The target is a UspA domain-containing protein from Sulfobacillus thermosulfidooxidans. Its binding site is largely helical, mixing aromatic and aliphatic side chains with charged ones, and takes in a neighbouring loop.

Target sequence: MERLVVAVNGSNASIQAVETACQIVEREGDVICVDVEDIAEFYRDYALNAYGGALVLEPDNYHREWEQEAEQIHERIQKIAQKHHRTLRWIVVPLEPGEGSVAEAINELALKEKADGIVVGRHRGTAFMEGLLGSVPRWLVTHSVLPVIVVPPPSNSSR

The starting design is an 83-residue minibinder that meets this site with two helices: MSEEQKKQLEFPKEQLSVLLIQLKSDIKSLVKLIKKYIKSQRSSDPADSLSDEIFIAEAGDYIEEIALNIEAIELVKNELAKY

All structures and binding outcomes here come from computation, and none has been measured. Each round alters the current lead, the best design so far, and is judged against it.

## Round 1: position 72

How should the A72M variant rank against the starting design in predicted binding? Below it. In the binder's second helix, A72 rests against target R44 and L48. Methionine also reaches target A47, and binder N69 gains a hydrogen bond to R44, but binder E71 and L75 both lose L48. The longer side chain may be crowding its neighbours off the target.

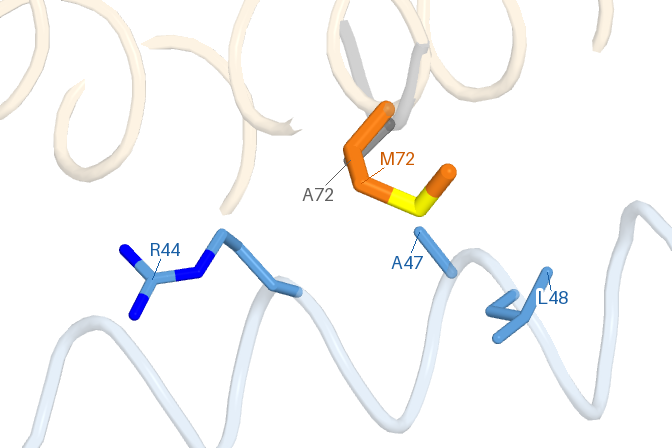
A72M beside target R44, A47 and L48, with the old side chain gray, the new one orange and target residues blue. These views use one predicted model apiece and draw its polar contacts as dashes; the text goes by what most predictions agree on, which may be fewer bonds.

## Round 2: positions 14 and 75

Does E14Q+L75I weaken or strengthen predicted binding? Neither; it holds steady. In the first helix, glutamine preserves the glutamate's hydrogen bond and packing with target Y43. In the second, isoleucine keeps target L48 and Y51 and trades G52 for A47, while binder V76 loses Y51. Both replacements resemble the originals, which may explain the tie. The lead is unchanged.

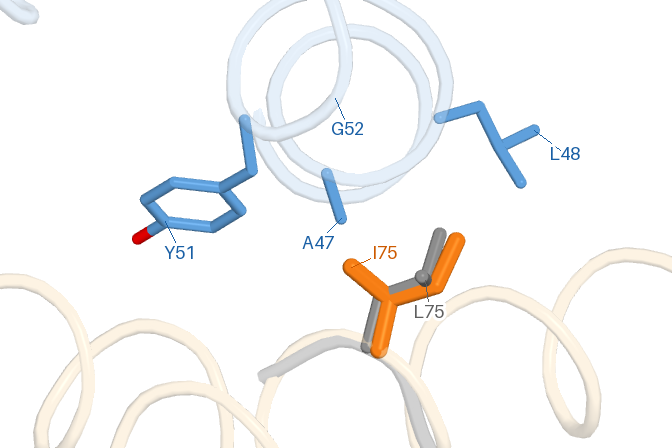
L75I with target A47, L48, Y51 and G52.

## Round 3: position 18

If the current lead acquires V18A, which way does modelled binding move? Probably nowhere. In the first helix, V18 touches target A40, Y43 and P97, and the smaller alanine gives up only A40. Elsewhere, binder F11 gains target F42 and binder L68 loses target R44. Valine's extra bulk seems dispensable, but with nothing gained overall, it stays.

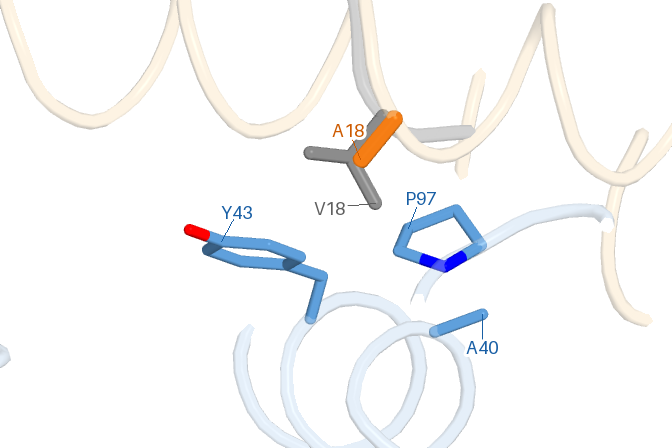
V18A with target A40, Y43 and P97.

## Round 4: position 71

Where does E71M rank against the current lead in computed binding? Level with it. The second-helix glutamate leans on target L48, whereas methionine only grazes it, and binder L75 loses target G52. A more hydrophobic side chain brings no closer packing here and is not adopted.

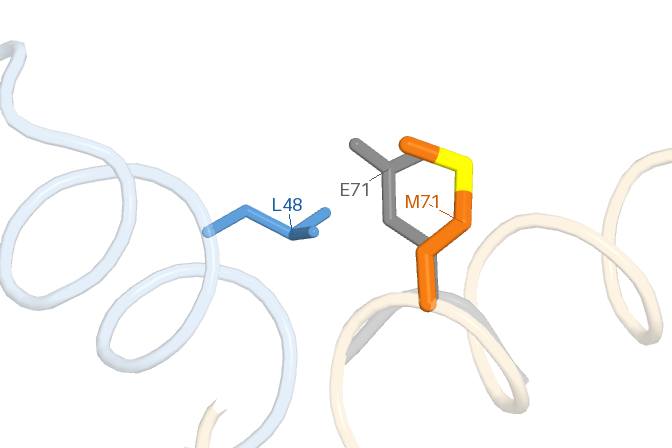
E71M beside target L48.

## Round 5: positions 11 and 72

Is F11M+A72Y predicted to weaken or strengthen binding? It weakens it greatly. In the first helix, F11 nestles against target Y43, Y46 and P59, while methionine finds no lasting contact. Tyrosine at 72 retains target R44 and L48, but binder Q15 loses its hydrogen bond to the target Y43 backbone, and binder L19 and L68 lose packing. New contacts near the binder's N-terminus evidently do not compensate. Either substitution, or both, could be responsible.

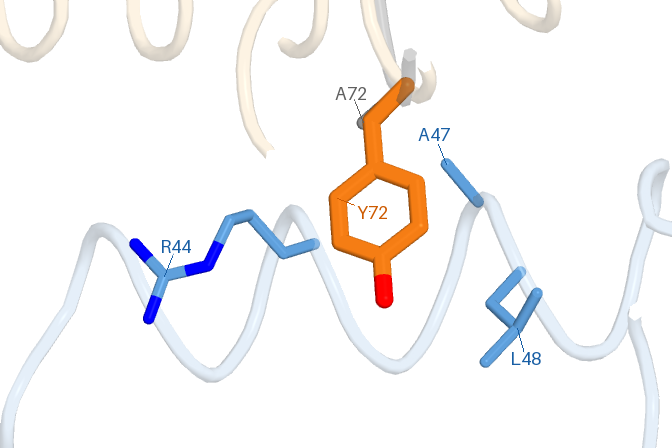
A72Y with target R44, A47 and L48.

## Round 6: positions 21 and 79

Suppose the current lead takes on I21L+E79F: where does predicted binding go? Downward, most likely. Position 21, in the first helix, still touches P97 in the target loop, and position 79, late in the second, still touches target Y51. The contacts do not explain the decline, and neither substitution can be singled out.

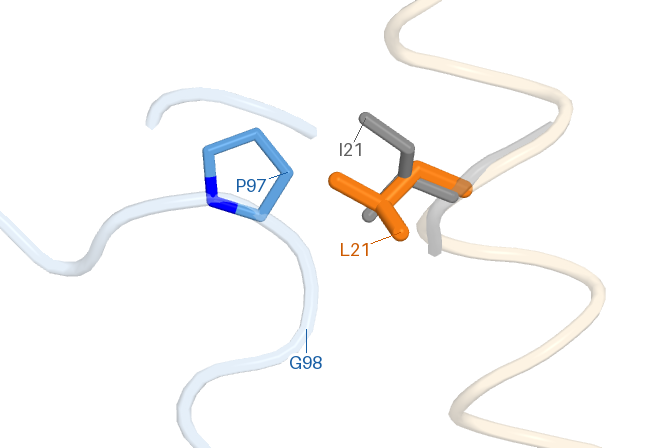
I21L beside target P97 and G98.

## Round 7: positions 12 and 14

How should P12A+E14K rank against the current lead in modelled binding? Above it. Proline and alanine at 12 both merely brush target Y51. Lysine at 14 lies against target Y43 without the glutamate's hydrogen bond, so the contacts offer no clear reason for the gain. Alanine generally suits a helix better than proline and may steady the first helix, though the charge reversal could also matter. The pair is carried forward together.

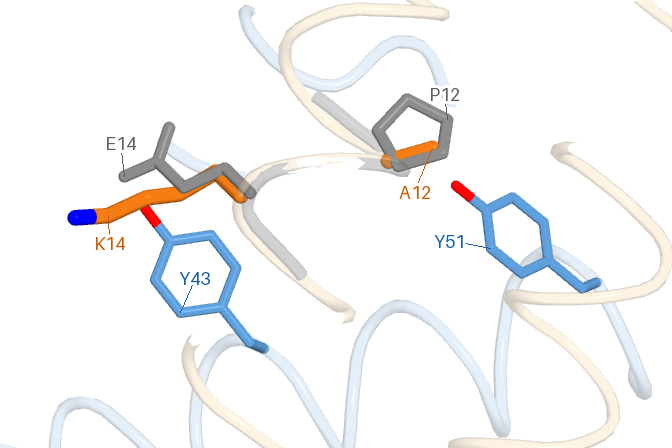
E14K and P12A with target Y43 and Y51.

## Round 8: positions 4 and 11

Does E4D+F11H weaken or strengthen computed binding? It weakens it. Near the binder's N-terminus, neither acid at position 4 holds a lasting contact. F11 in the current lead touches target F42, Y43, Y46 and P59, and histidine lets go of F42. A smaller, more polar ring plausibly suits this hydrophobic patch less well, although E4D may contribute.

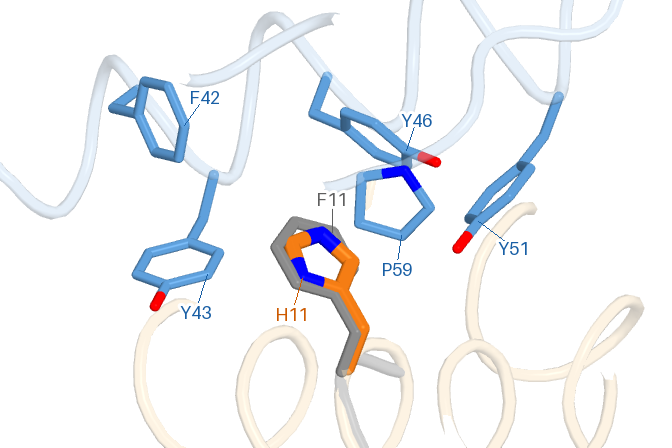
F11H among target F42, Y43, Y46, Y51 and P59.

## Round 9: positions 11 and 65

Were the current lead to acquire F11V+E65A, which way would predicted binding move? Sharply downward, most likely. Valine only skims target Y46 and Y51, abandoning the phenylalanine's broad packing, though binder Q15 picks up Y46. In the second helix, alanine removes the salt bridge from E65 to target R44. Both helices lose something, and this round cannot apportion the cost.

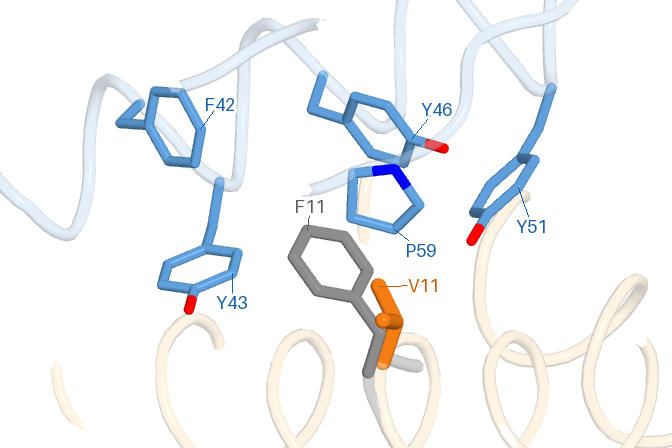
F11V among target F42, Y43, Y46, Y51 and P59.

## Round 10: position 15

Where should Q15A stand against the current lead in predicted binding? Above it. In the first helix, Q15 touches target Y43 and Y51 and hydrogen bonds to Y51 and the Y43 backbone. Alanine keeps only the Y43 packing, while binder V18 gains target I39 and binder L68 loses target R44. Hydrogen bonds must repay the cost of shedding water, and a small, helix-favoring residue may simply sit more comfortably here. Q15A joins the lead.

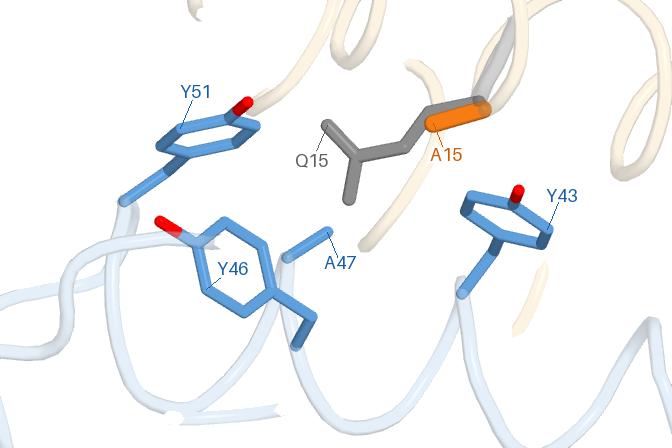
Q15A with target Y43, Y46, A47 and Y51.

## Round 11: position 21

Does I21V weaken or strengthen modelled binding? Neither. Valine is one carbon smaller than isoleucine yet still reaches target P97, so this loop contact appears not to need the extra length. The lead keeps I21.

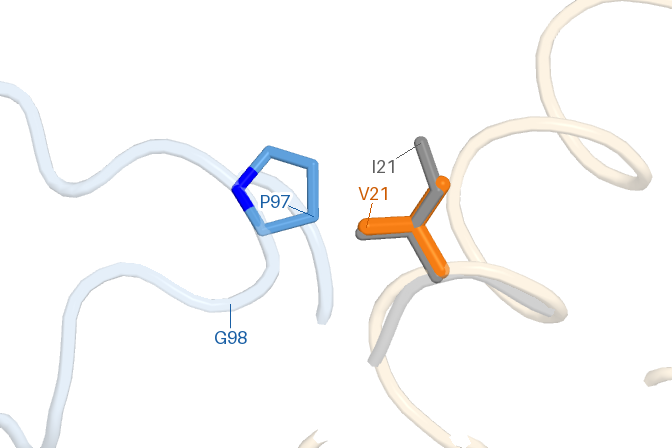
I21V beside target P97 and G98.

## Round 12: position 72

If A72E enters the current lead, where does computed binding go? Far downward, most likely. Glutamate forms a salt bridge with target R44 but loses the alanine's contact with target L48. Binder E71 also loses L48, and binder V18 loses target I39. As with methionine, a larger residue seems to disturb a close fit, and placing a charge beside leucine may add to the cost.

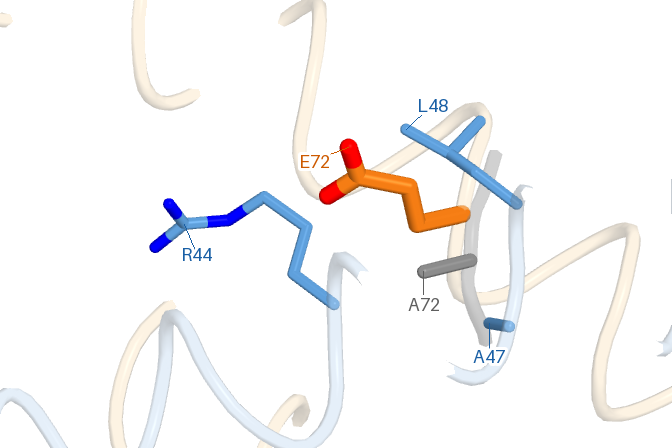
A72E with target R44, A47 and L48.

## Round 13: positions 10 and 75

How should E10A+L75Y rank against the current lead in predicted binding? About level. Position 10, in the first helix, makes no lasting target contact with either residue. Tyrosine at 75 covers target L48, Y51 and G52 just as leucine does, suggesting room for a ring but no reward for it. Neither substitution is kept.

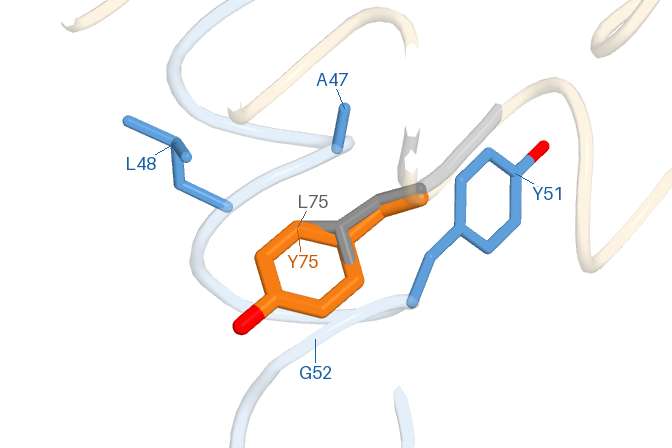
L75Y with target A47, L48, Y51 and G52.

## Round 14: positions 25 and 79

Is S25A+E79Q expected to weaken or strengthen binding? Neither; it stays much the same. In the first helix, alanine meets target G98 as serine does. Glutamine at 79 maintains the contact with target Y51, and binder N69 gains a hydrogen bond to target R44. Neither the hydroxyl nor the charge looks essential, and the lead is unchanged.

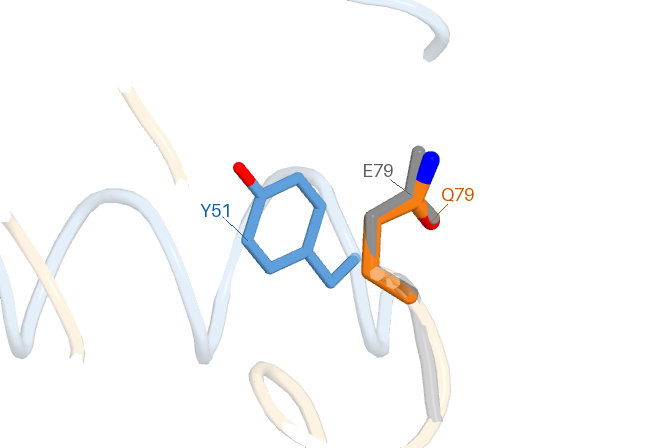
E79Q beside target Y51.

## Round 15: position 11

Should the current lead acquire F11L, which direction would modelled binding take? Downward, most likely. Leucine holds target Y46 and P59 but loses F42 and Y43. This lone substitution suggests that hydrophobicity is not enough: the patch seems to want phenylalanine's broad, nonpolar ring, consistent with the methionine, histidine and valine variants.

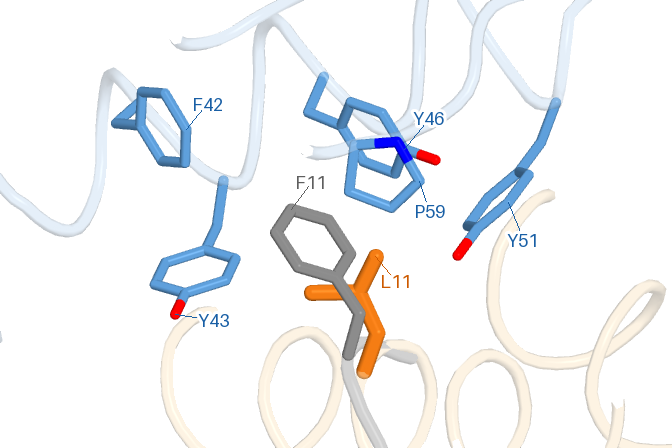
F11L among target F42, Y43, Y46, Y51 and P59.

## Round 16: position 65

Where does E65Q rank against the current lead in computed binding? Level with it. Neutral glutamine loses the salt bridge to target R44 and forms no lasting contact in its place. The bridge therefore seems to contribute little, which points to F11V as the likelier cause of the drop in round 9. E65 stays.

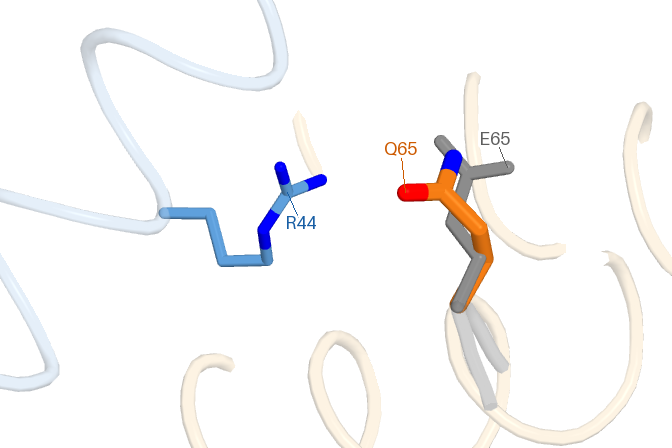
E65Q beside target R44.

## Round 17: positions 64 and 69

Does E64Q+N69D weaken or strengthen predicted binding? Neither; it is steady. In the second helix, position 64 has no lasting target contact before or after. Aspartate at 69 turns a glancing touch on target R44 into a salt bridge, perhaps gaining little because water competes for both charges. The pair is left behind.

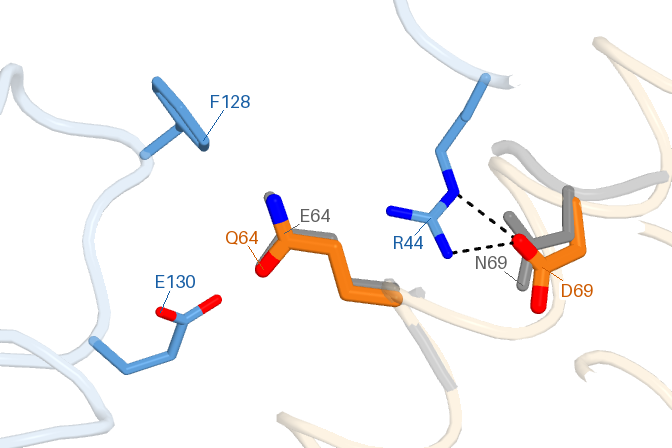
E64Q and N69D with target R44, F128 and E130.

## What this target wants

The best design carries P12A+E14K+Q15A and is predicted to bind far better than the starting design, with a confidently modelled interface.

Final sequence: MSEEQKKQLEFAKKALSVLLIQLKSDIKSLVKLIKKYIKSQRSSDPADSLSDEIFIAEAGDYIEEIALNIEAIELVKNELAKY

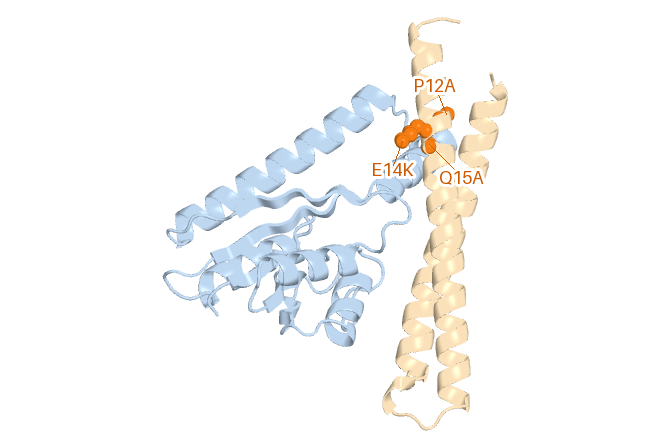
The whole final complex, with the target pale blue, the binder pale orange and the side chains that differ from the start shown as orange spheres.

The predictions favor phenylalanine at binder position 11, spanning target F42, Y43, Y46 and P59, and alanine at 72, close against target R44 and L48. They also favor alanine at 15 beside target Y43, and A12 with K14 as a pair.

Binder positions 18, 21 and 75 supply more forgiving hydrophobic contacts, accepting alanine, valine, and isoleucine or tyrosine respectively. The model also retains hydrogen bonds from binder Q22 to the target G98 backbone and from binder E58 to target H143, plus a salt bridge from binder D61 to target R138, though no round tests these.

The predictions argue against replacing the ring at 11, adding bulk or charge at 72, and combining I21L with E79F. Extra salt bridges to target R44 bring no predicted gain, so a close fit along the target's aromatic helix appears to matter more than additional polar contacts.